Substitutions in a minibinder modelled against a CENP-V/GFA domain-containing protein

The target was a eukaryotic CENP-V/GFA domain-containing protein with the sequence: MTTNETTAVLHKGSCHCGKIRFEVEAPEKITCVTCNCSICNKKQNHHFIVPRSKFRLLEGADFITTYTFNTHMAKHTFCKVCGVQSFYTPRSNPDGVGVMPHCIDGDTLKEVKVIDFDGSNWEQSILLERGQQVQQFSKQ

The starting minibinder had the sequence: QSQEEREMEEFIALMEQMMQEMQQAVENGEYEDGEDMADAMAYMLNFAQNEEQQEVAEDYVRAWIRLQ

In silico complex, binder last:
């Protein structure tokens, strides 16, 4: 009875040109976490994450191009034809898949809630804290 | 204790364990940017199996944000 309120469904998604197509099992109502940090702003990134076992690439493996940076743990995947990023592998949970809800086709997503995270402020705070630690060691 | 109550207690324990692991990851320098933080939070939300667990998970996410 109460479990029916978050019933998982099969969502279908694609890039813009249609060469990449995928399926993801997730509820009809999802919550995304957004961030205003540099990478998220440049990508206009709103996403939710599912375990990899609930994600299936149907078509277009040959059209995926991958961008990595820093430790190369996060794998940002794009369609090499239209440039759209529909999913990616997050650094924090490499066994997961981040999925862009705006790339889900049809009407299977009924609600997308957003929790905002001020990532730019966090980045400034953590950079200052780590900079103080490095400066302390250099006094030796 | 009902099955629903036991499942909620287990879910809360999972949320507390995940939040502790995420905070350790912050302290260890494993999260390099705000996207890493957001992804960790989004992954935690994924474990909710009903609307009641969803609300609890969202509360844990908001609480963790406040600690940062």
């Amino acid at each position: 009875m109460t479990t029916n309120e978050t019933t998982a469904v099969l969502h279908k998604g694609s890039c813009h040109c249609g060469k990449i197509r995928f399926e993801v099992e997730a509820p009809e109502k999802i919550t995304c976490v957004t961030c205003n940090c540099s990478i998220c702003n440049k990508k206009q990134n709103h996403h939710f994450i599912v375990p990899r076992s609930k994600f299936r690439l149907l078509e277009g493996a040959d059209f995926i191009t991958t961008y990595t940076f820093n430790t190369h743990m996060a794998k940002h995947t794009f369609c090499k034809v239209c440039g759209v990023q529909s999913f990616y592998t997050p650094r924090s949970n490499p066994d997961g898949v981040g999925v862009m809800p705006h790339c889900i086709d049809g009407d299977t997503l009924k609600e997308v809630k957003v929790i905002d995270f001020d990532g730019s402020n966090w980045e400034q705070s953590i950079l200052l804290e780590r900079g103080q630690q490095v400066q302390q060691f250099s006094k030796q | 204790q009902s099955q629903e109550e036991r499942e909620m207690e287990e879910f809360i324990a999972l949320m507390e364990q995940m939040m502790q692991e995420m905070q350790q990851a912050v302290e260890n320098g494993e999260y390099e940017d705000g996207e890493d933080m957001a992804d960790a939070m989004a992954y935690m939300l994924n474990f909710a199996q009903n609307e009641e667990q969803q609300e609890v998970a969202e509360d844990y996410v908001r609480a963790w944000i406040r600690l940062q």

All structures, and all judgments of whether binding rose, fell or held steady, were computed rather than measured.

Design 1 introduced V26D/D33S/R62Q into the starting binder, the initial parent. Asp33 lay near the like-charged target Glu123, while Val26 and Arg62 only grazed the target. The substitutions were predicted to impair binding. Ser33 removed the repulsion, but the binder's Glu35 lost its hydrogen bond to target His76 and Asp39 its packing against target Tyr88, which may have outweighed that relief.

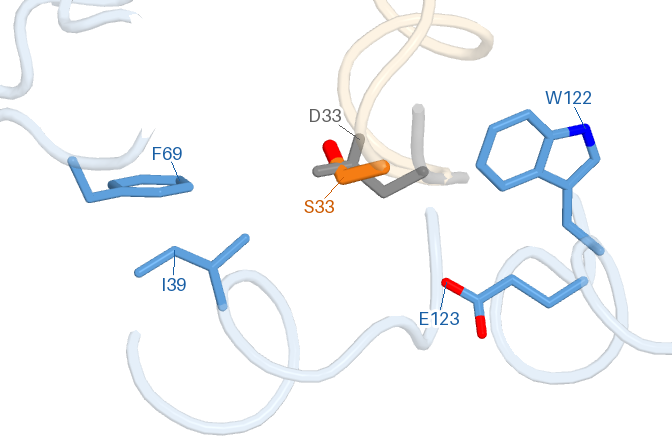
D33S, with the old side chain in gray, the new one in orange and target Ile39, Phe69, Trp122 and Glu123 in blue. The close-ups each come from a single predicted structure, whose polar contacts are dashed; the text follows the consensus of the predictions, so the two can differ.

Design 2 placed D36Y/M41A/A42S in helix 2. Asp36 had formed a salt bridge with target Arg91, Met41 had rested against target Val33 and Phe117, and Ala42 against target Ile49. A large destabilization of the complex was predicted. Ser42 added contact with Val33, but Tyr36 could not pair with the arginine's charge, and Ala41 was probably too short to cover the hydrophobic patch.

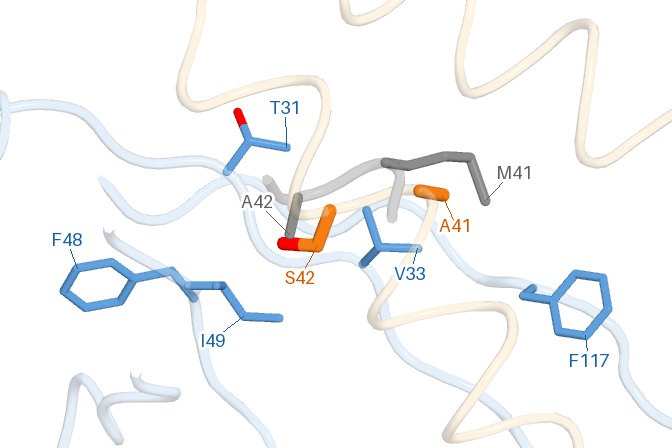
A42S and M41A with target Val33, Ile49 and Phe117.

In design 3, Y31L/Y43I/L45D replaced residues touching target Ser92, Ile49/Asn93 and Thr31, respectively. Binding was predicted to be severely impaired. Ile43 kept the tyrosine's partners, whereas Leu31 made only glancing contacts. Asp45 hydrogen-bonded to target Thr31, but the binder's Gln54 stopped doing so, and desolvating a carboxylate in place of leucine was plausibly costly.

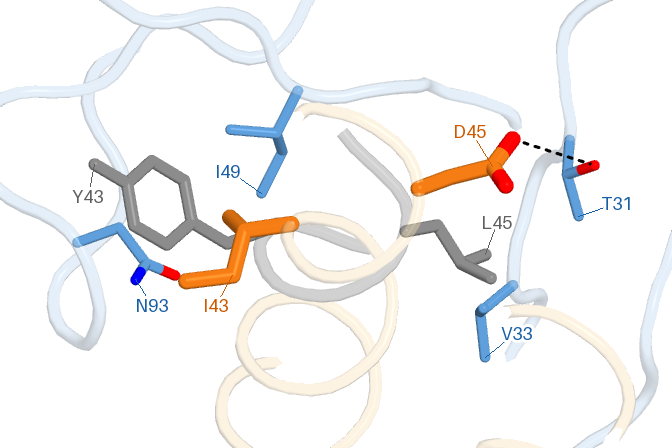
Y43I and L45D with target Thr31, Val33, Ile49 and Asn93.

Design 4 carried E4D/D36S/E58Q. Glu4 was peripheral, Asp36 paired with target Arg91, and Glu58 in helix 3 hydrogen-bonded to target Thr31, touched Ile115 and paired with Lys113. This combination was predicted to destabilize the complex. Gln58 preserved the hydrogen bond, but neither neutral replacement could form a salt bridge, a likely source of the loss.

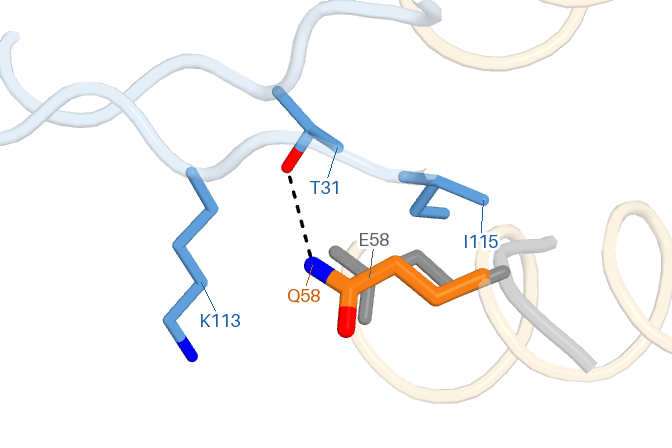
E58Q with target Thr31, Lys113 and Ile115.

Design 5 combined Y31E/E35M/Q68I. Tyr31 and the terminal Gln68 had contacted target Ser92 and Trp122, respectively. Glu35, early in helix 2, had lain against target Ile39 and Cys40, paired with Lys43 and hydrogen-bonded to Asn45 and His76. The changes were predicted to impair binding greatly, and no reliable binding mode emerged. Methionine's inability to sustain that polar network was one plausible cause.

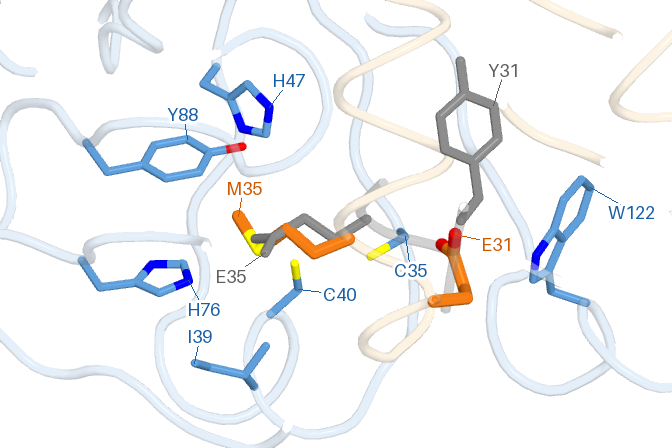
E35M and Y31E with target Ile39, Cys40, His76 and Trp122.

Design 6, E35H/E58L/Q68S, altered the binder's glutamates paired with target Lys43 and Lys113, along with the glutamine beside target Trp122. The complex was predicted to be strongly destabilized, and the binder could not be placed with confidence. Histidine can form hydrogen bonds but lacks a negative charge, so removing acidic partners from both lysines may have been decisive.

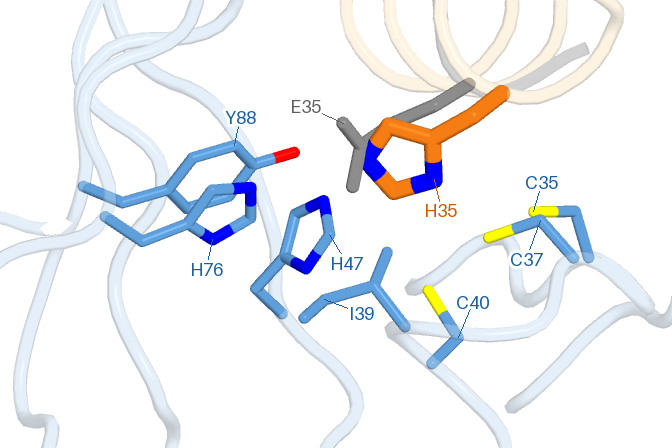
E35H with target Ile39, Cys40, His47 and His76.

Design 7 made the conservative substitutions D36E/N46Q/W64F. Asp36 had paired with target Arg91, Asn46 had touched target Pro51, and Trp64 had no persistent target contact. They were predicted to impair binding. Glu36 and Gln46 kept those partners, but the binder's Gly34 and Glu35 lost hydrogen bonds to target Glu123 and His76, suggesting that the start of helix 2 had shifted.

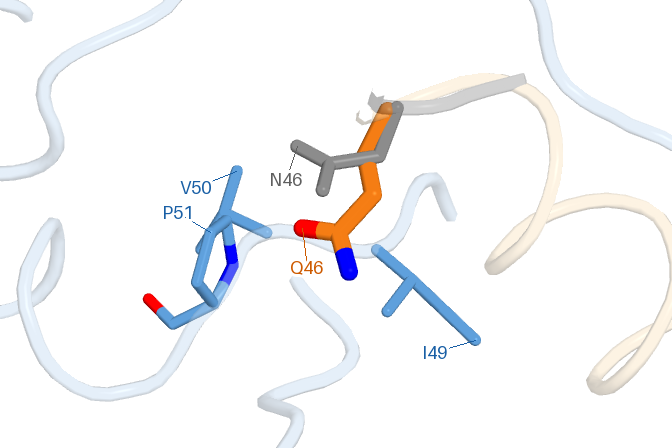
N46Q with target Ile49, Val50 and Pro51.

In design 8, Y31Q/E32K/A42W changed the loop tyrosine beside target Ser92, the glutamate bonded to target Asn70 and Arg91, and the alanine facing target Ile49. The set was predicted to destabilize the complex markedly. Lys32 forfeited the salt bridge and lay near the like-charged target Arg130. Trp42 still touched Ile49, but its bulk may have disturbed helix 2, whose Glu35 no longer paired with target Lys43.

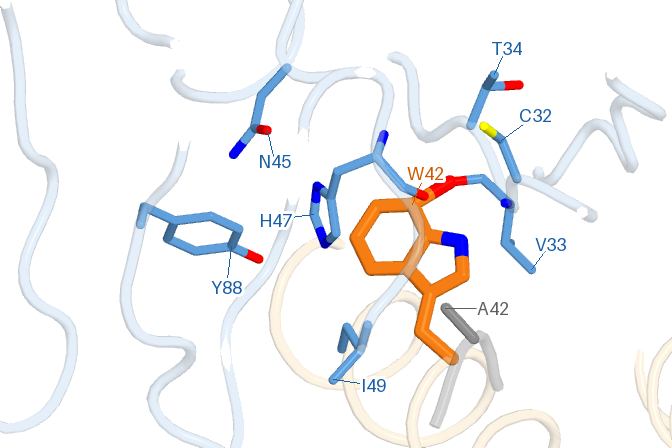
A42W with target Val33, His47, Ile49 and Tyr88.

Design 9 introduced D33L/D36Q/Q68W at residues lying by target Glu123, Arg91 and Trp122, respectively. Binding was predicted to be impaired. Leu33 removed a repulsion and Trp68 extended its reach to target Ile126, but these gains apparently did not offset the loss of the salt bridge at binder position 36.

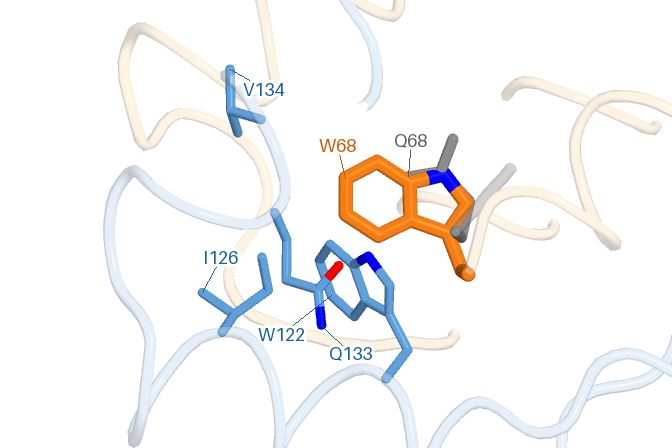
Q68W with target Trp122 and Ile126.

Design 10 carried M41F/N50A/Q68E. Met41 had covered target Val33 and Phe117, Asn50 had brushed target Thr6, and Gln68 had met target Trp122. The prediction was a destabilized complex. Phe41 retained both hydrophobic partners, while Glu68 left Trp122. The binder's Gly34 and Glu35 also lost hydrogen bonds, so the larger ring may have altered how helix 2 sat.

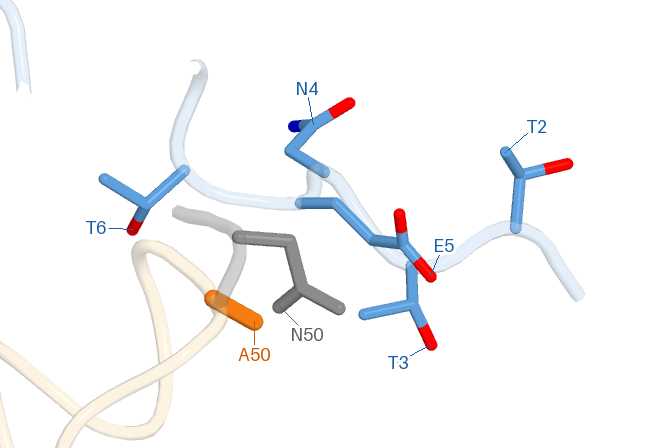
N50A with target Asn4, Glu5 and Thr6.

Design 11 comprised E4D/M37L/D39N. Glu4 scarcely met the target, Met37 lay against target Phe117 and Trp122, and Asp39 hydrogen-bonded to target His47 and Tyr88 beside Ile49 and Pro90. These substitutions were predicted to impair binding. Leu37 and Asn39 kept nearly all of those contacts, leaving the cause unclear, although a neutral amide may accept weaker hydrogen bonds than a carboxylate.

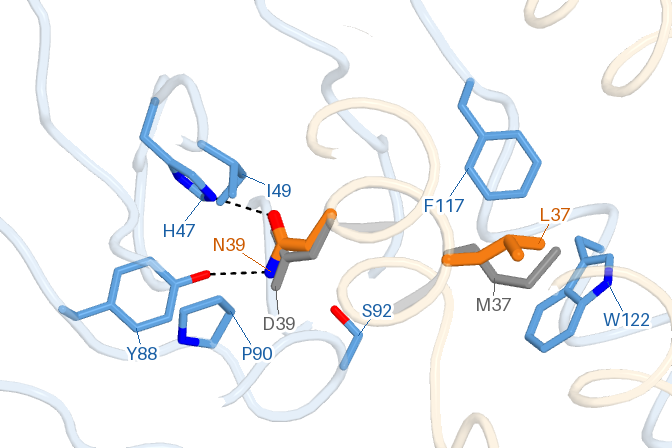
D39N and M37L with target His47, Tyr88, Phe117 and Trp122.

In design 12, Y31Q/D39Y/E58L replaced the tyrosine at target Ser92, the aspartate at target His47 and Tyr88, and the glutamate at target Thr31 and Lys113. Severe destabilization was predicted, with no dependable model of the complex. Tyrosine was probably too large for the aspartate's site, and leucine could make none of the glutamate's polar interactions.

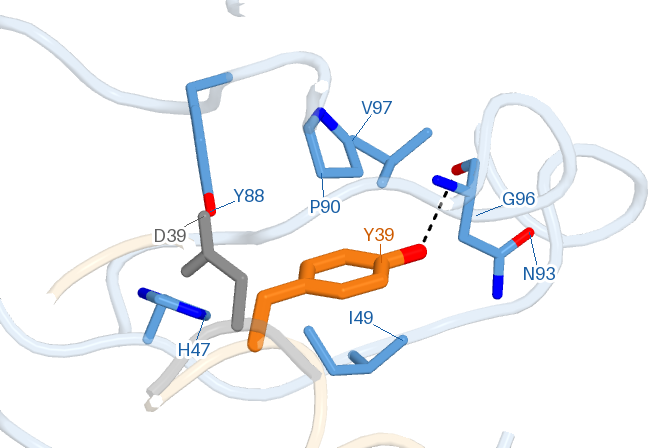
D39Y with target His47, Ile49, Tyr88 and Pro90.

Design 13 combined N46D/E58L/I65M. Asn46 had touched target Pro51, Glu58 had bonded to target Thr31 and Lys113, and Ile65 had rested on target Phe117. The design was predicted to impair binding substantially. Asp46 contacted target Ile49 and Met65 stayed on Phe117, but Leu58 retained only target Ile115. Together with designs 4, 6 and 12, this suggested that binder position 58 benefited from a negative charge.

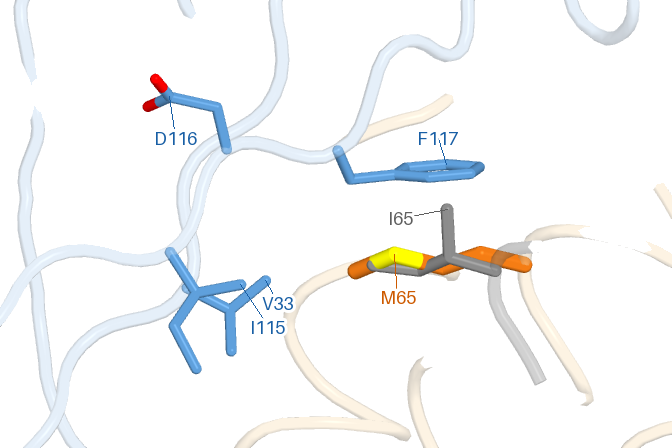
I65M with target Val33, Ile115 and Phe117.

Design 14 carried E9L/Y31F/M41I. Glu9 lay outside the interface, Tyr31 met target Ser92, and Met41 met target Val33 and Phe117. The complex was predicted to be destabilized. Phe31 contacted target Trp122 instead of Ser92, and Ile41 kept the methionine's partners. The contacts offered no clear explanation, though β-branched isoleucine generally suits a helix less well than methionine.

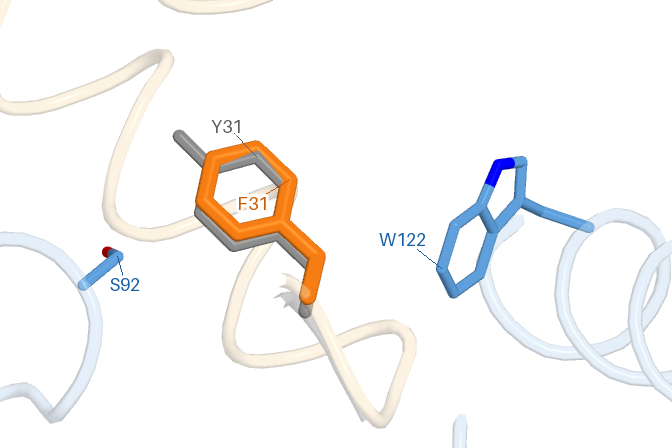
Y31F with target Ser92 and Trp122.

Design 15 introduced G29K/G34N/L45D. Gly29 had grazed target Arg130, Gly34 had made a backbone hydrogen bond to target Glu123, and Leu45 had leaned on target Thr31. Binding was predicted to be greatly impaired, and the binder's position was uncertain. A side chain at binder position 34 may have obstructed the close approach of helix 2, while Asp45 again put charge in a packing position.

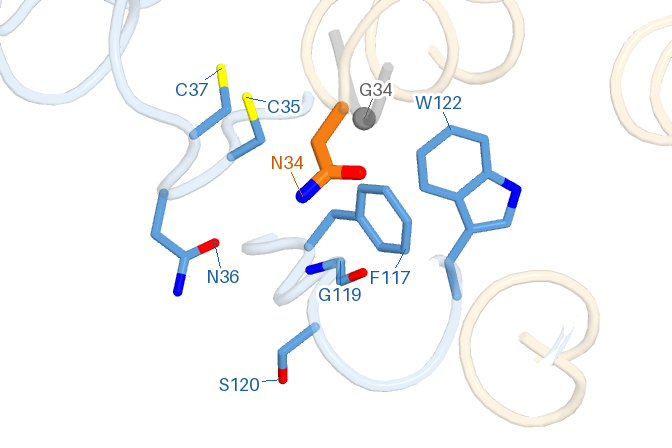
G34N with target Cys35, Phe117, Gly119 and Trp122.

In design 16, E27Q/D36E/Q49E changed the aspartate paired with target Arg91 and two residues with little or no target contact. It was predicted to destabilize the complex. Glu36 kept the salt bridge, but the binder's Gly34 and Glu35 lost the same hydrogen bonds as in design 7, hinting that side-chain length mattered here as well as charge.

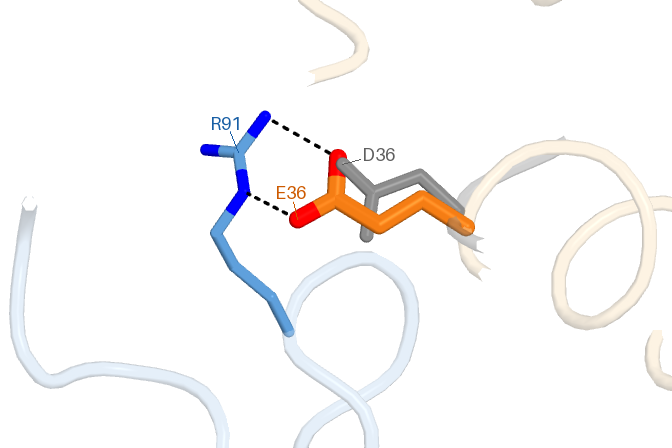
D36E with target Arg91.

Design 17 comprised E4A/A42N/R62Y. Ala42 had contacted target Ile49, while Glu4 and Arg62 had only brushed target Thr2 and Ile115, respectively. The substitutions were predicted to improve binding, and this design became the parent. Asn42 hydrogen-bonded to target His47 and the backbone of Val33, Tyr62 settled against Ile115, and Ala4 made no lasting contact. Asparagine seemed to offer polar reach that serine lacked without tryptophan's bulk, although its contribution was not separated from that of Tyr62.

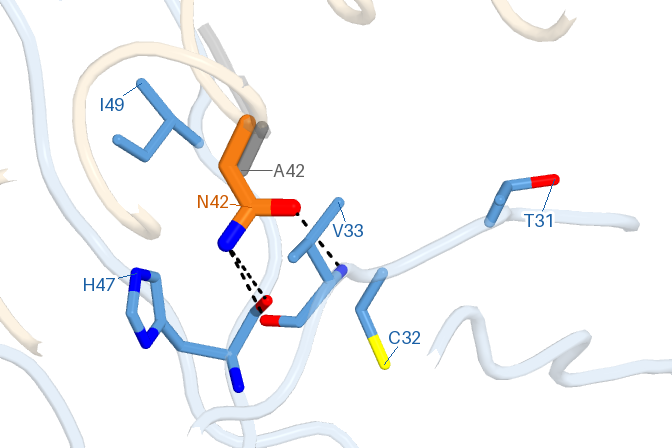
A42N with target Cys32, Val33, His47 and Ile49.

Design 18 added N46G/Q54M/Q68N to the new parent, in which Asn46 only skimmed target Ile49, Val50 and Pro51, Gln54 hydrogen-bonded to target Thr31, and Gln68 touched target Trp122. The set was predicted to stabilize the complex and was carried forward. Met54 traded the hydrogen bond for packing against target Ile30 and Thr31, while Gly46 and Asn68 made little contact. The binder's Tyr43 and Leu45 also reached target Gly96 and Cys32, respectively, so a closer fit may have outweighed the hydrogen bonds that were lost.

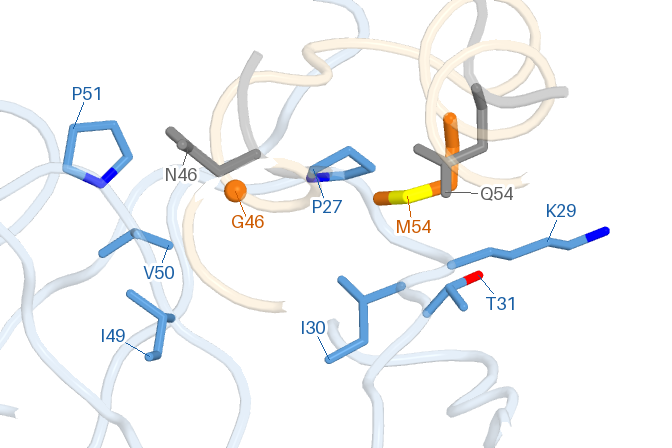
Q54M and N46G with target Ile30, Thr31, Ile49 and Pro51.

Design 19 applied E32Q/G34T/L45Y to that parent. Glu32 had paired with target Arg91, the Gly34 backbone had bonded to target Glu123, and Leu45 had lain against target Thr31 and Cys32. Binding was predicted to be strongly impaired. Gln32 lost the salt bridge, and Thr34 pressed against target Cys35, Phe117, Gly119, Trp122 and Glu123 without the hydrogen bond, probably reflecting crowding. Tyr45 may have displaced the binder's Glu58, which lost contact with Thr31.

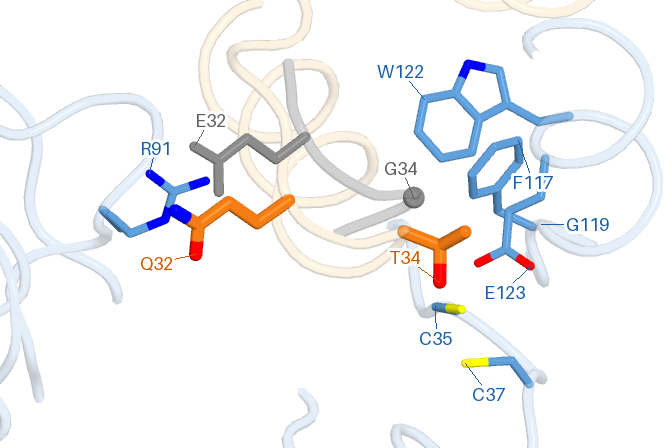
G34T and E32Q with target Cys35, Arg91, Trp122 and Glu123.

Design 18 was the best overall, with a confidently modelled interface and binding predicted to be improved over the start. It carried E4A/A42N/N46G/Q54M/R62Y/Q68N and had the sequence: QSQAEREMEEFIALMEQMMQEMQQAVENGEYEDGEDMADAMNYMLGFAQNEEQMEVAEDYVYAWIRLN

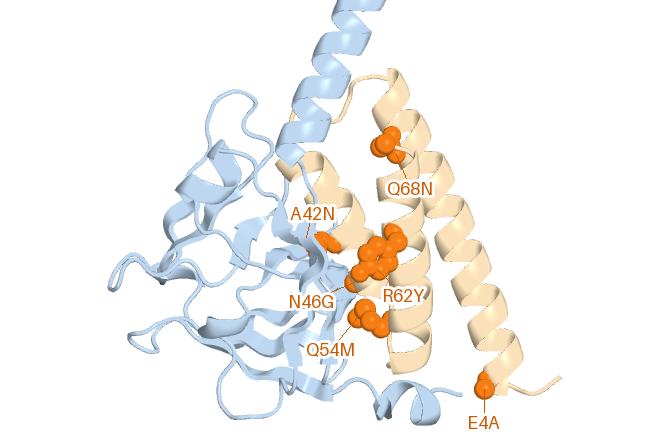
The final complex, with the target in pale blue, the binder in pale orange and side chains differing from the start as orange spheres.

Because substitutions were always made in groups, preferences at single positions remained inferences. The predictions favored acidic binder residues facing the target's basic and polar groups: Glu32 and the short Asp36 at Arg91, Glu35 at Lys43, Asp39 at His47 and Tyr88, and Glu58 at Thr31 and Lys113. They also favored glycine at binder position 34, where the backbone approached the target closely, and a compact amide at position 42, within hydrogen-bonding reach of the target's Val33 backbone.

Around these polar contacts, the predictions favored hydrophobic or aromatic binder side chains: Met37, Met41 and Ile65 around target Phe117, Tyr43 at target Ile49, Leu45 and Met54 around target Thr31, and Val61 and Tyr62 at target Ile115, with Tyr31 retained beside target Ser92. They disfavored designs that neutralized or reversed the interfacial acids, added a side chain at binder position 34, placed large rings at 39, 42 or 45, truncated Met41, or put a charge at 45.